Q: What surface does this minibinder cover on its target, a gene expression modulator from Enterobacterales?

Target: MQYARTMTKKDWLYILRQLRHKESLEKIIDKKNYELSDAELAVFWGAADHRLAELITGTLYDHVPVEIWRHVR

Starting binder, 73 residues: QEERIAEIILEYLEEVRSSRGGRLSEDALAALIALGRKLFPADSDSERSEIFRRFLRIARRIYRRLLAEAAAQ

A model of the two together, with the target as the first chain:
């Protein structure tokens, strides 16, 4: 019987939105790179990139517009 | 060394992109992460863990670049 709680991108983004600086975000990303399984990390990276886009543009998004990714380096 | 890591990642992602009509997904990203773990096995504390983290950082950057290029089309 499986009961594991799976973190969604939305769950991760809620946590990551507590971070207000790119440097703090990068530190958390480095930690999670070590801690998460391959599948979990792929989900986390989606949230991490979303939050990075928000920090770079100074705008919160429900869904990052595709054109914004040109500004995320 | 970063150039060789970047070449590996780009070659892999271009193969995935061409075989699936240019779509990059979380499944493709998870597979790239798994490749990195195989190429750069890490334990709980080591230079190998640092090399793996560098692989992942480069992989995220290239993945974001390819997303931005797809949005330009």

A: It covers a mostly helical surface that mixes aromatic and acidic side chains. The binder's second and third helices gather L29, I33, L56, A59 and R60 around target W45, while its arginines pair with target D30, D38 and D49. All structures and outcomes here are computed, and none is measured.

Q: What does R37L do, in the binder's second helix?

A: It comes out behind in the prediction. R37 forms a salt bridge with target D38 and a hydrogen bond to the backbone of target L36. A leucine side chain can make neither, which may be why this candidate has no reliable placement on the target.

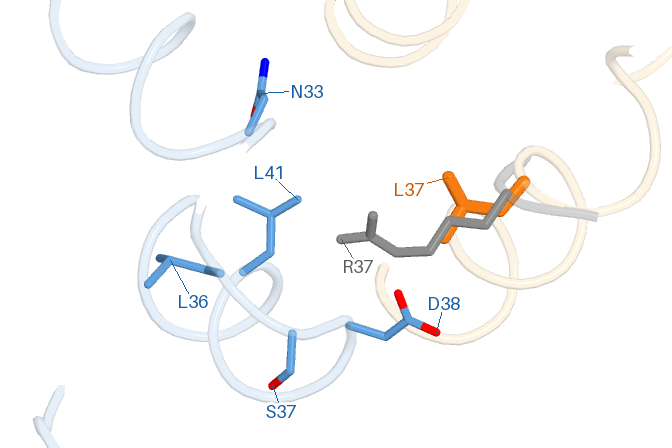
R37L, laid onto the earlier design's pose, with the old side chain gray, the new one orange and target residues including L36 and D38 blue. These views use one predicted model apiece and draw its polar contacts as dashes; the text goes by what most predictions agree on, which may be fewer bonds.

Q: And A59V, in the third helix?

A: This swap is expected to hurt. A59 rests against target W45, and with valine the binding arrangement becomes uncertain. There is probably little room beside the tryptophan ring for a branched side chain.

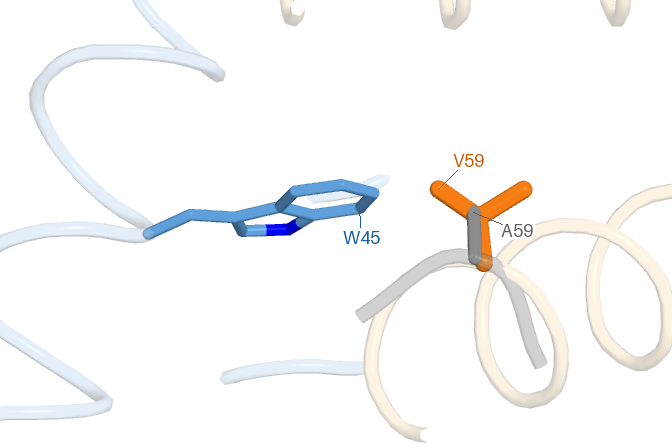
A59V beside target W45.

Q: What about A34S, in the second helix?

A: The predicted effect is neutral, so the starting design stays. Alanine and serine both only graze target D38. Elsewhere, binder R37 gains a hydrogen bond to the backbone of target N33, while binder R64 meets target W69 and moves its hydrogen bond from the backbone of target R73 to that of V72, without evident benefit.

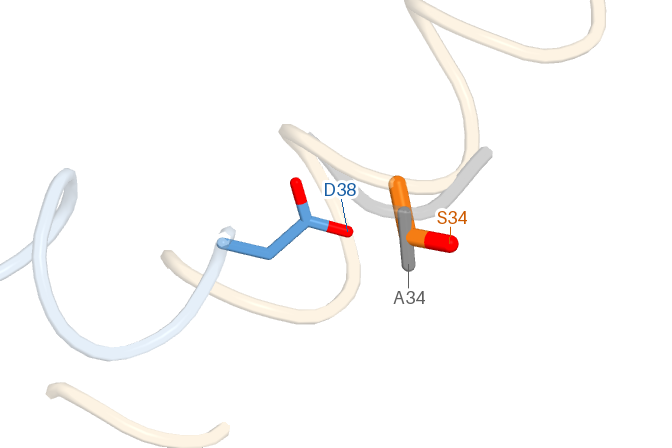
A34S near target D38.

Q: Suppose R53D, L56M and A68I come together in the third helix?

A: That candidate comes out far ahead in the prediction and becomes the best design so far. R53 lies against target D30, whereas D53 touches and hydrogen-bonds to target Y34, despite the like charge of D30 nearby. M56 keeps the contacts with target N33 and W45, and I68 stays on target W69.

Binder A42 also reaches Y34, binder R48 pairs with D30, and binder R37 bonds to the N33 backbone, while binder A71 leaves target V66. The new hold on Y34 may matter, but no single swap can take the credit.

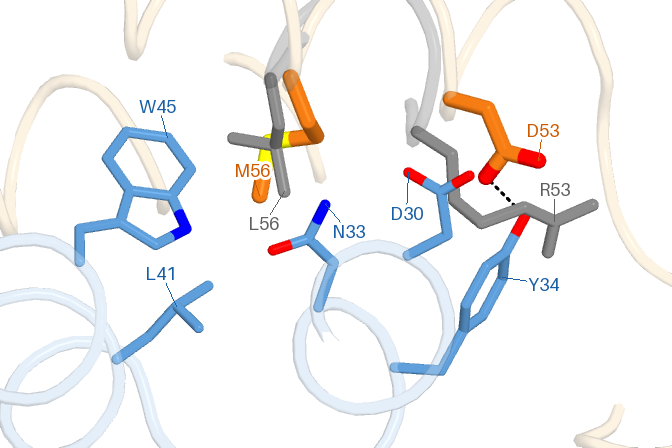
L56M and R53D with target D30, N33, Y34 and W45.

Q: With those carried forward, how does A59E fare?

A: It underperforms badly in silico, with no dependable bound arrangement. Glutamate brings length and charge to the spot where alanine's methyl group meets target W45. Taken with valine, this suggests that the position needs to stay small.

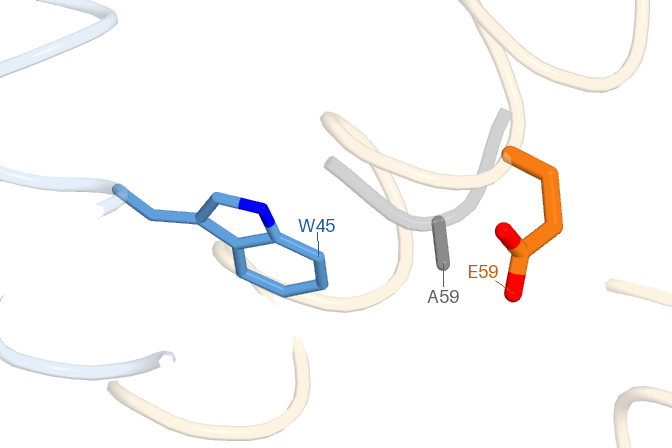
A59E next to target W45.

Q: What happens with R48Y, in the loop before the third helix?

A: It comes out level in the prediction and is not kept. Tyrosine gives up arginine's salt bridge with target D30 but still leans on target Y34, so that charge pair seems dispensable.

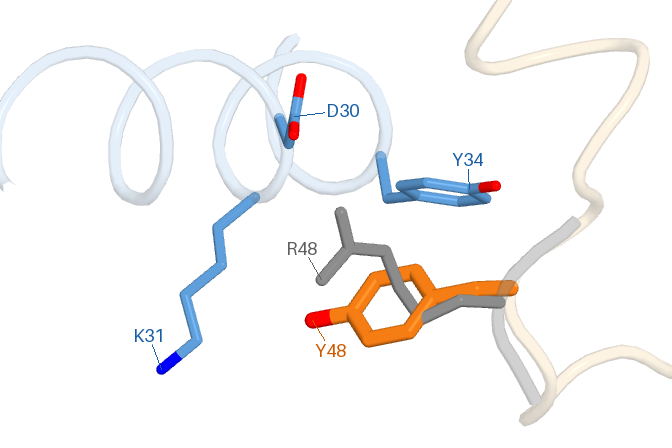
R48Y with target D30, K31 and Y34.

Q: And F52Y, in the third helix?

A: The predicted effect is positive, and Y52 joins the best design so far. Both rings lie against target N33 and Y34, but tyrosine adds a hydrogen bond to the N33 backbone. Its hydroxyl likely explains the gain, supplying a polar link without giving up the packing.

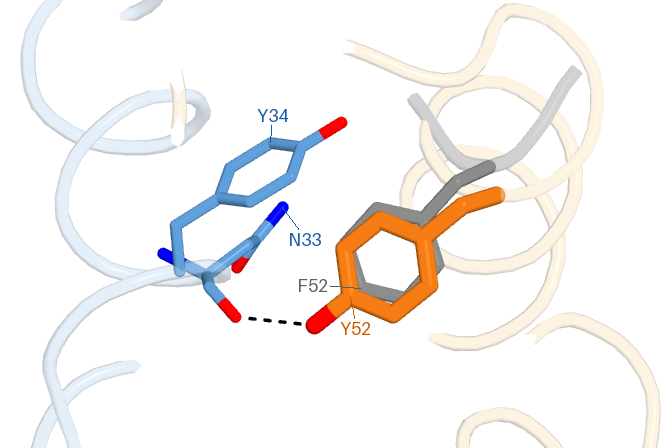
F52Y beside target N33 and Y34.

Q: What does A42P do in the binder's loop?

A: It is expected to make little difference, and alanine stays. Proline touches target Y34 as alanine does, and its more constrained backbone brings no apparent advantage.

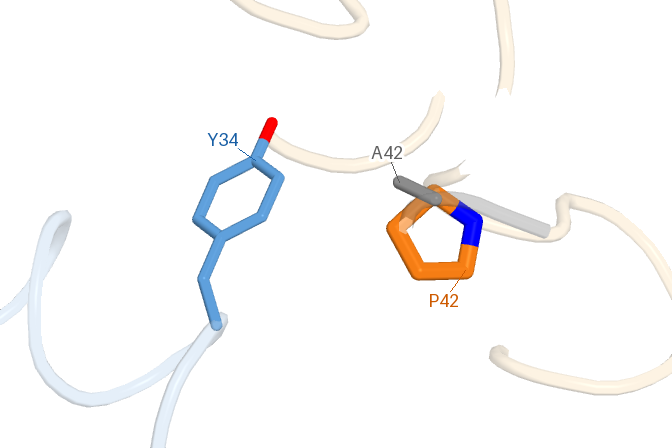
Binder A42P near target Y34.

Q: How about D53N?

A: This candidate ties in silico, so D53 remains. Asparagine has nearly the same shape and preserves both the packing and the hydrogen bond with target Y34, although binder R48 slips off that ring. The negative charge itself appears unnecessary.

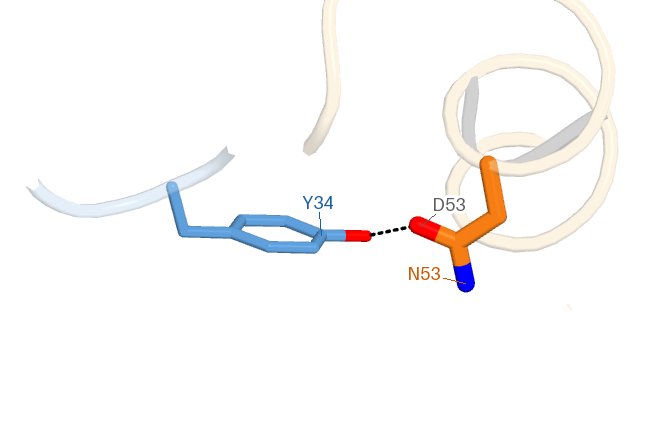
D53N alongside target Y34.

Q: What if L29I, M56F and I68L are combined?

A: The predicted effect is strongly negative. Position 29 still meets target A42 and W45, position 56 still meets target N33 and W45, and L68 keeps target W69 while adding R70. Binder A71 regains target V66, but binder A59 loses W45. The rigid phenylalanine might disturb the fit around that tryptophan, though the swaps cannot be judged separately.

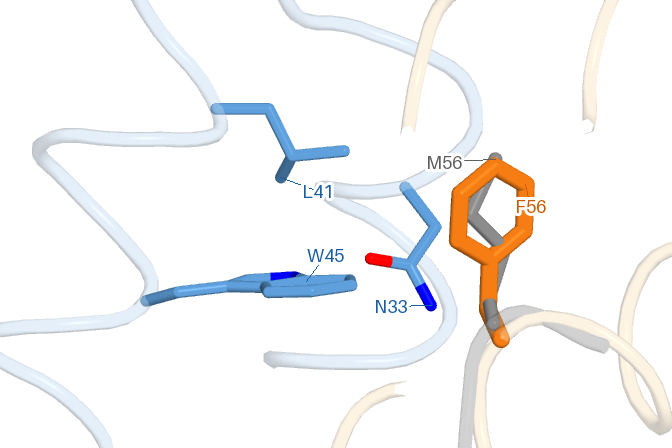
M56F with target N33, L41 and W45.

Q: What comes of R60N, in the third helix?

A: It comes out far behind in the prediction. R60 lies along target I29 and W45 and forms salt bridges with target E26 and D49. The short, neutral asparagine retains only W45, presumably lacking the reach and charge for the rest.

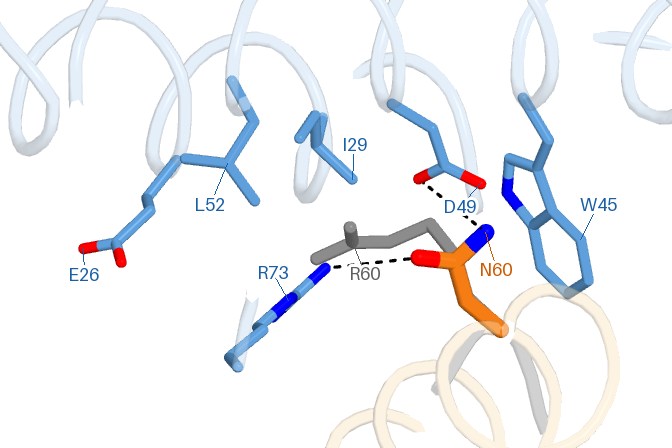
R60N among target E26, I29, W45 and D49.

Q: And a ring at that position, R60F?

A: It is expected to hurt a great deal too. Phenylalanine contacts target I29, W45, A48 and D49, yet both salt bridges are gone. Since neither replacement is charged, the likely lesson is that packing alone cannot satisfy this acidic patch.

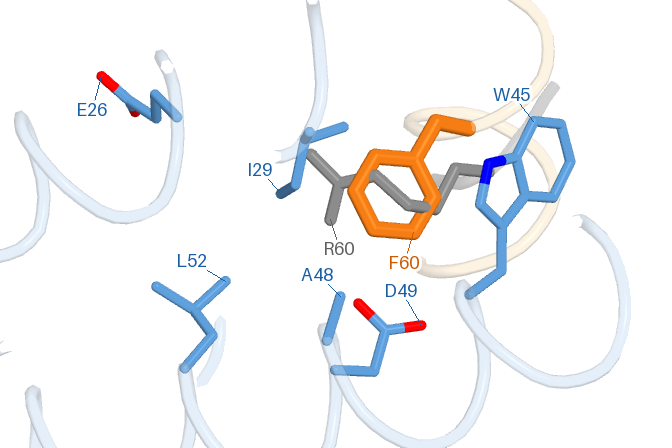
R60F among target I29, W45, A48 and D49.

Q: What about E26M, in the binder's second helix?

A: The prediction is about unchanged. Glutamate touches target V43 and methionine touches target A42 instead, apparently an even trade.

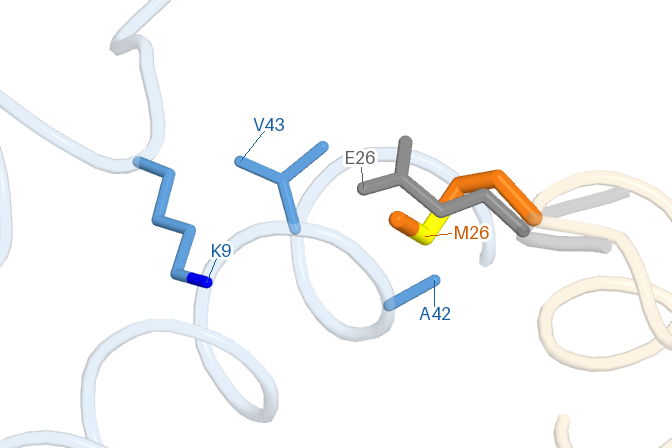
Binder E26M near target A42 and V43.

Q: And E26D at the same place?

A: It also comes out level, and the binder keeps E26. The shorter aspartate only brushes target A42 and V43, which suggests that this position contributes little to the interface.

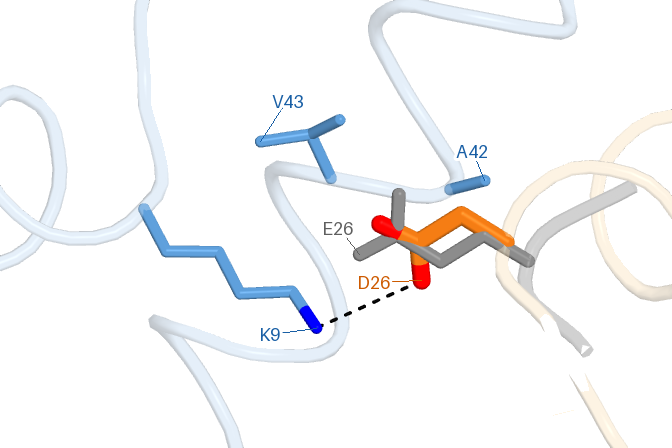
Binder E26D near target A42 and V43.

Q: How does a candidate with R48E, D53R and I68A do?

A: It underperforms by a wide margin in silico. Positions 48 and 53 both lose lasting contact with the target, giving up the salt bridge to its D30 and their hold on its Y34. The backbone hydrogen bond from binder S49 to Y34 goes as well. A68 still touches target W69, and binder A71 regains target V66. Letting go of Y34 is a plausible cause, but no individual swap is isolated.

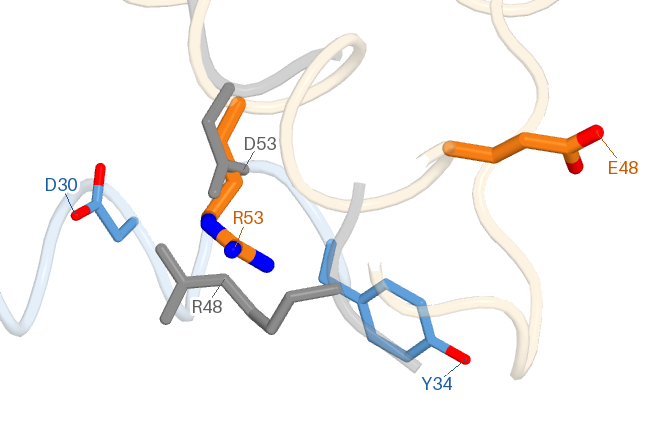
D53R and R48E with target D30 and Y34.

Q: What does D53V do on its own?

A: The predicted effect is large and negative. Valine hardly reaches target D30 or Y34 and cannot make aspartate's hydrogen bond. Binder R48 also leaves Y34, while binder R60 adds packing against target D49. Given that asparagine is tolerated, position 53 seems to need a short polar group that can bond to the tyrosine.

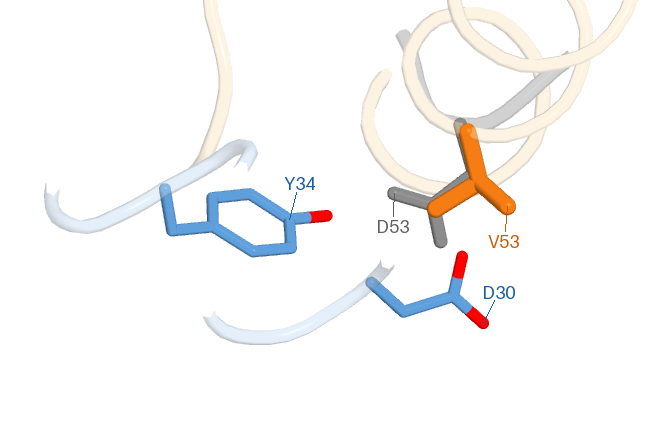
D53V near target D30 and Y34.

Q: And A30V, in the second helix?

A: It outperforms the best design so far in silico and is carried forward. Alanine touches only target D38, whereas valine also reaches target A39. The extra methyl groups probably fill spare room against that target helix.

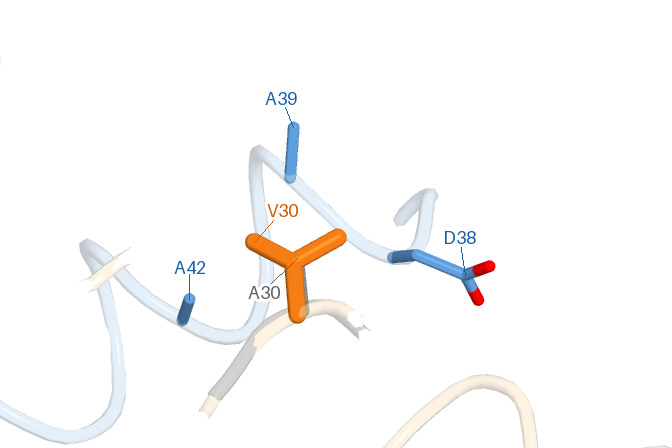
A30V with target D38, A39 and A42.

Q: What happens with R64E, in the third helix?

A: This swap is expected to hurt severely. R64 lies against target D49, W69 and V72, forms a salt bridge with D49 and bonds to the backbone of target R73. Glutamate keeps only the packing with D49 and W69, and likely turns attraction to D49 into repulsion.

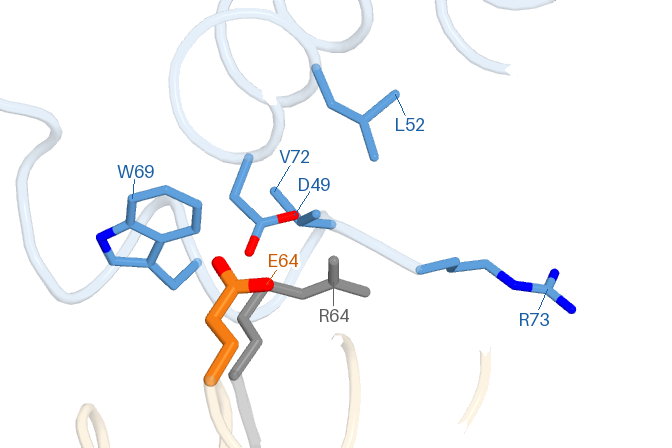
R64E among target D49, W69, V72 and R73.

Q: And L29K, in the second helix?

A: Its predicted effect is neutral, so L29 stays. Lysine keeps leucine's contacts with target A42 and W45, probably through its hydrocarbon stem, and adds a hydrogen bond to the A42 backbone. The contacts do not explain why that bond brings no gain.

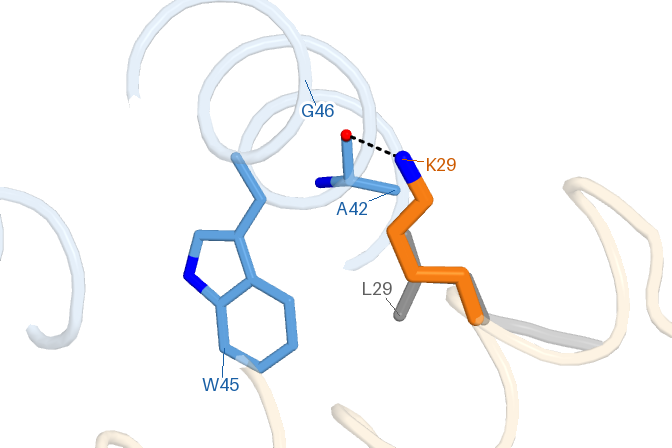
L29K beside target A42, W45 and G46.

Q: Which design is best overall?

A: The one carrying A30V, F52Y, R53D, L56M and A68I. It comes out far ahead of the start in the prediction, with a confidently modelled interface.

Final binder: QEERIAEIILEYLEEVRSSRGGRLSEDALVALIALGRKLFPADSDSERSEIYDRFMRIARRIYRRLLIEAAAQ

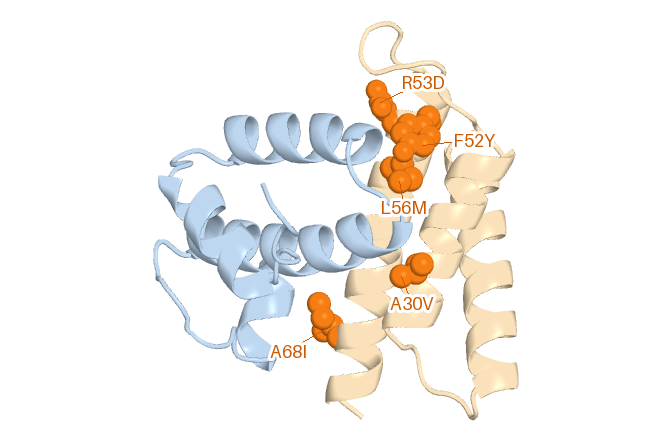
The whole final complex, with the target pale blue, the binder pale orange and the side chains that differ from the start as orange spheres.

Q: So what does this target want from a binder?

A: The predictions favor close, nonpolar packing around target W45, supplied by binder L29, I33, M56 and a small A59, with V30 against target D38 and A39. Around target N33 and Y34, they favor hydrogen bonding from a tyrosine at binder position 52 and an aspartate or asparagine at 53. They also favor arginines facing the target's acids: binder R37 at D38, R60 at E26 and D49, and R64 at D49.

Binder positions 26, 34, 42 and 48 tolerate the single swaps tried, and 29 accepts lysine. The predictions argue against enlarging A59, putting valine at 53, or removing or reversing the charge of those three arginines. They also disfavor combining L29I, M56F and I68L, or R48E, D53R and I68A.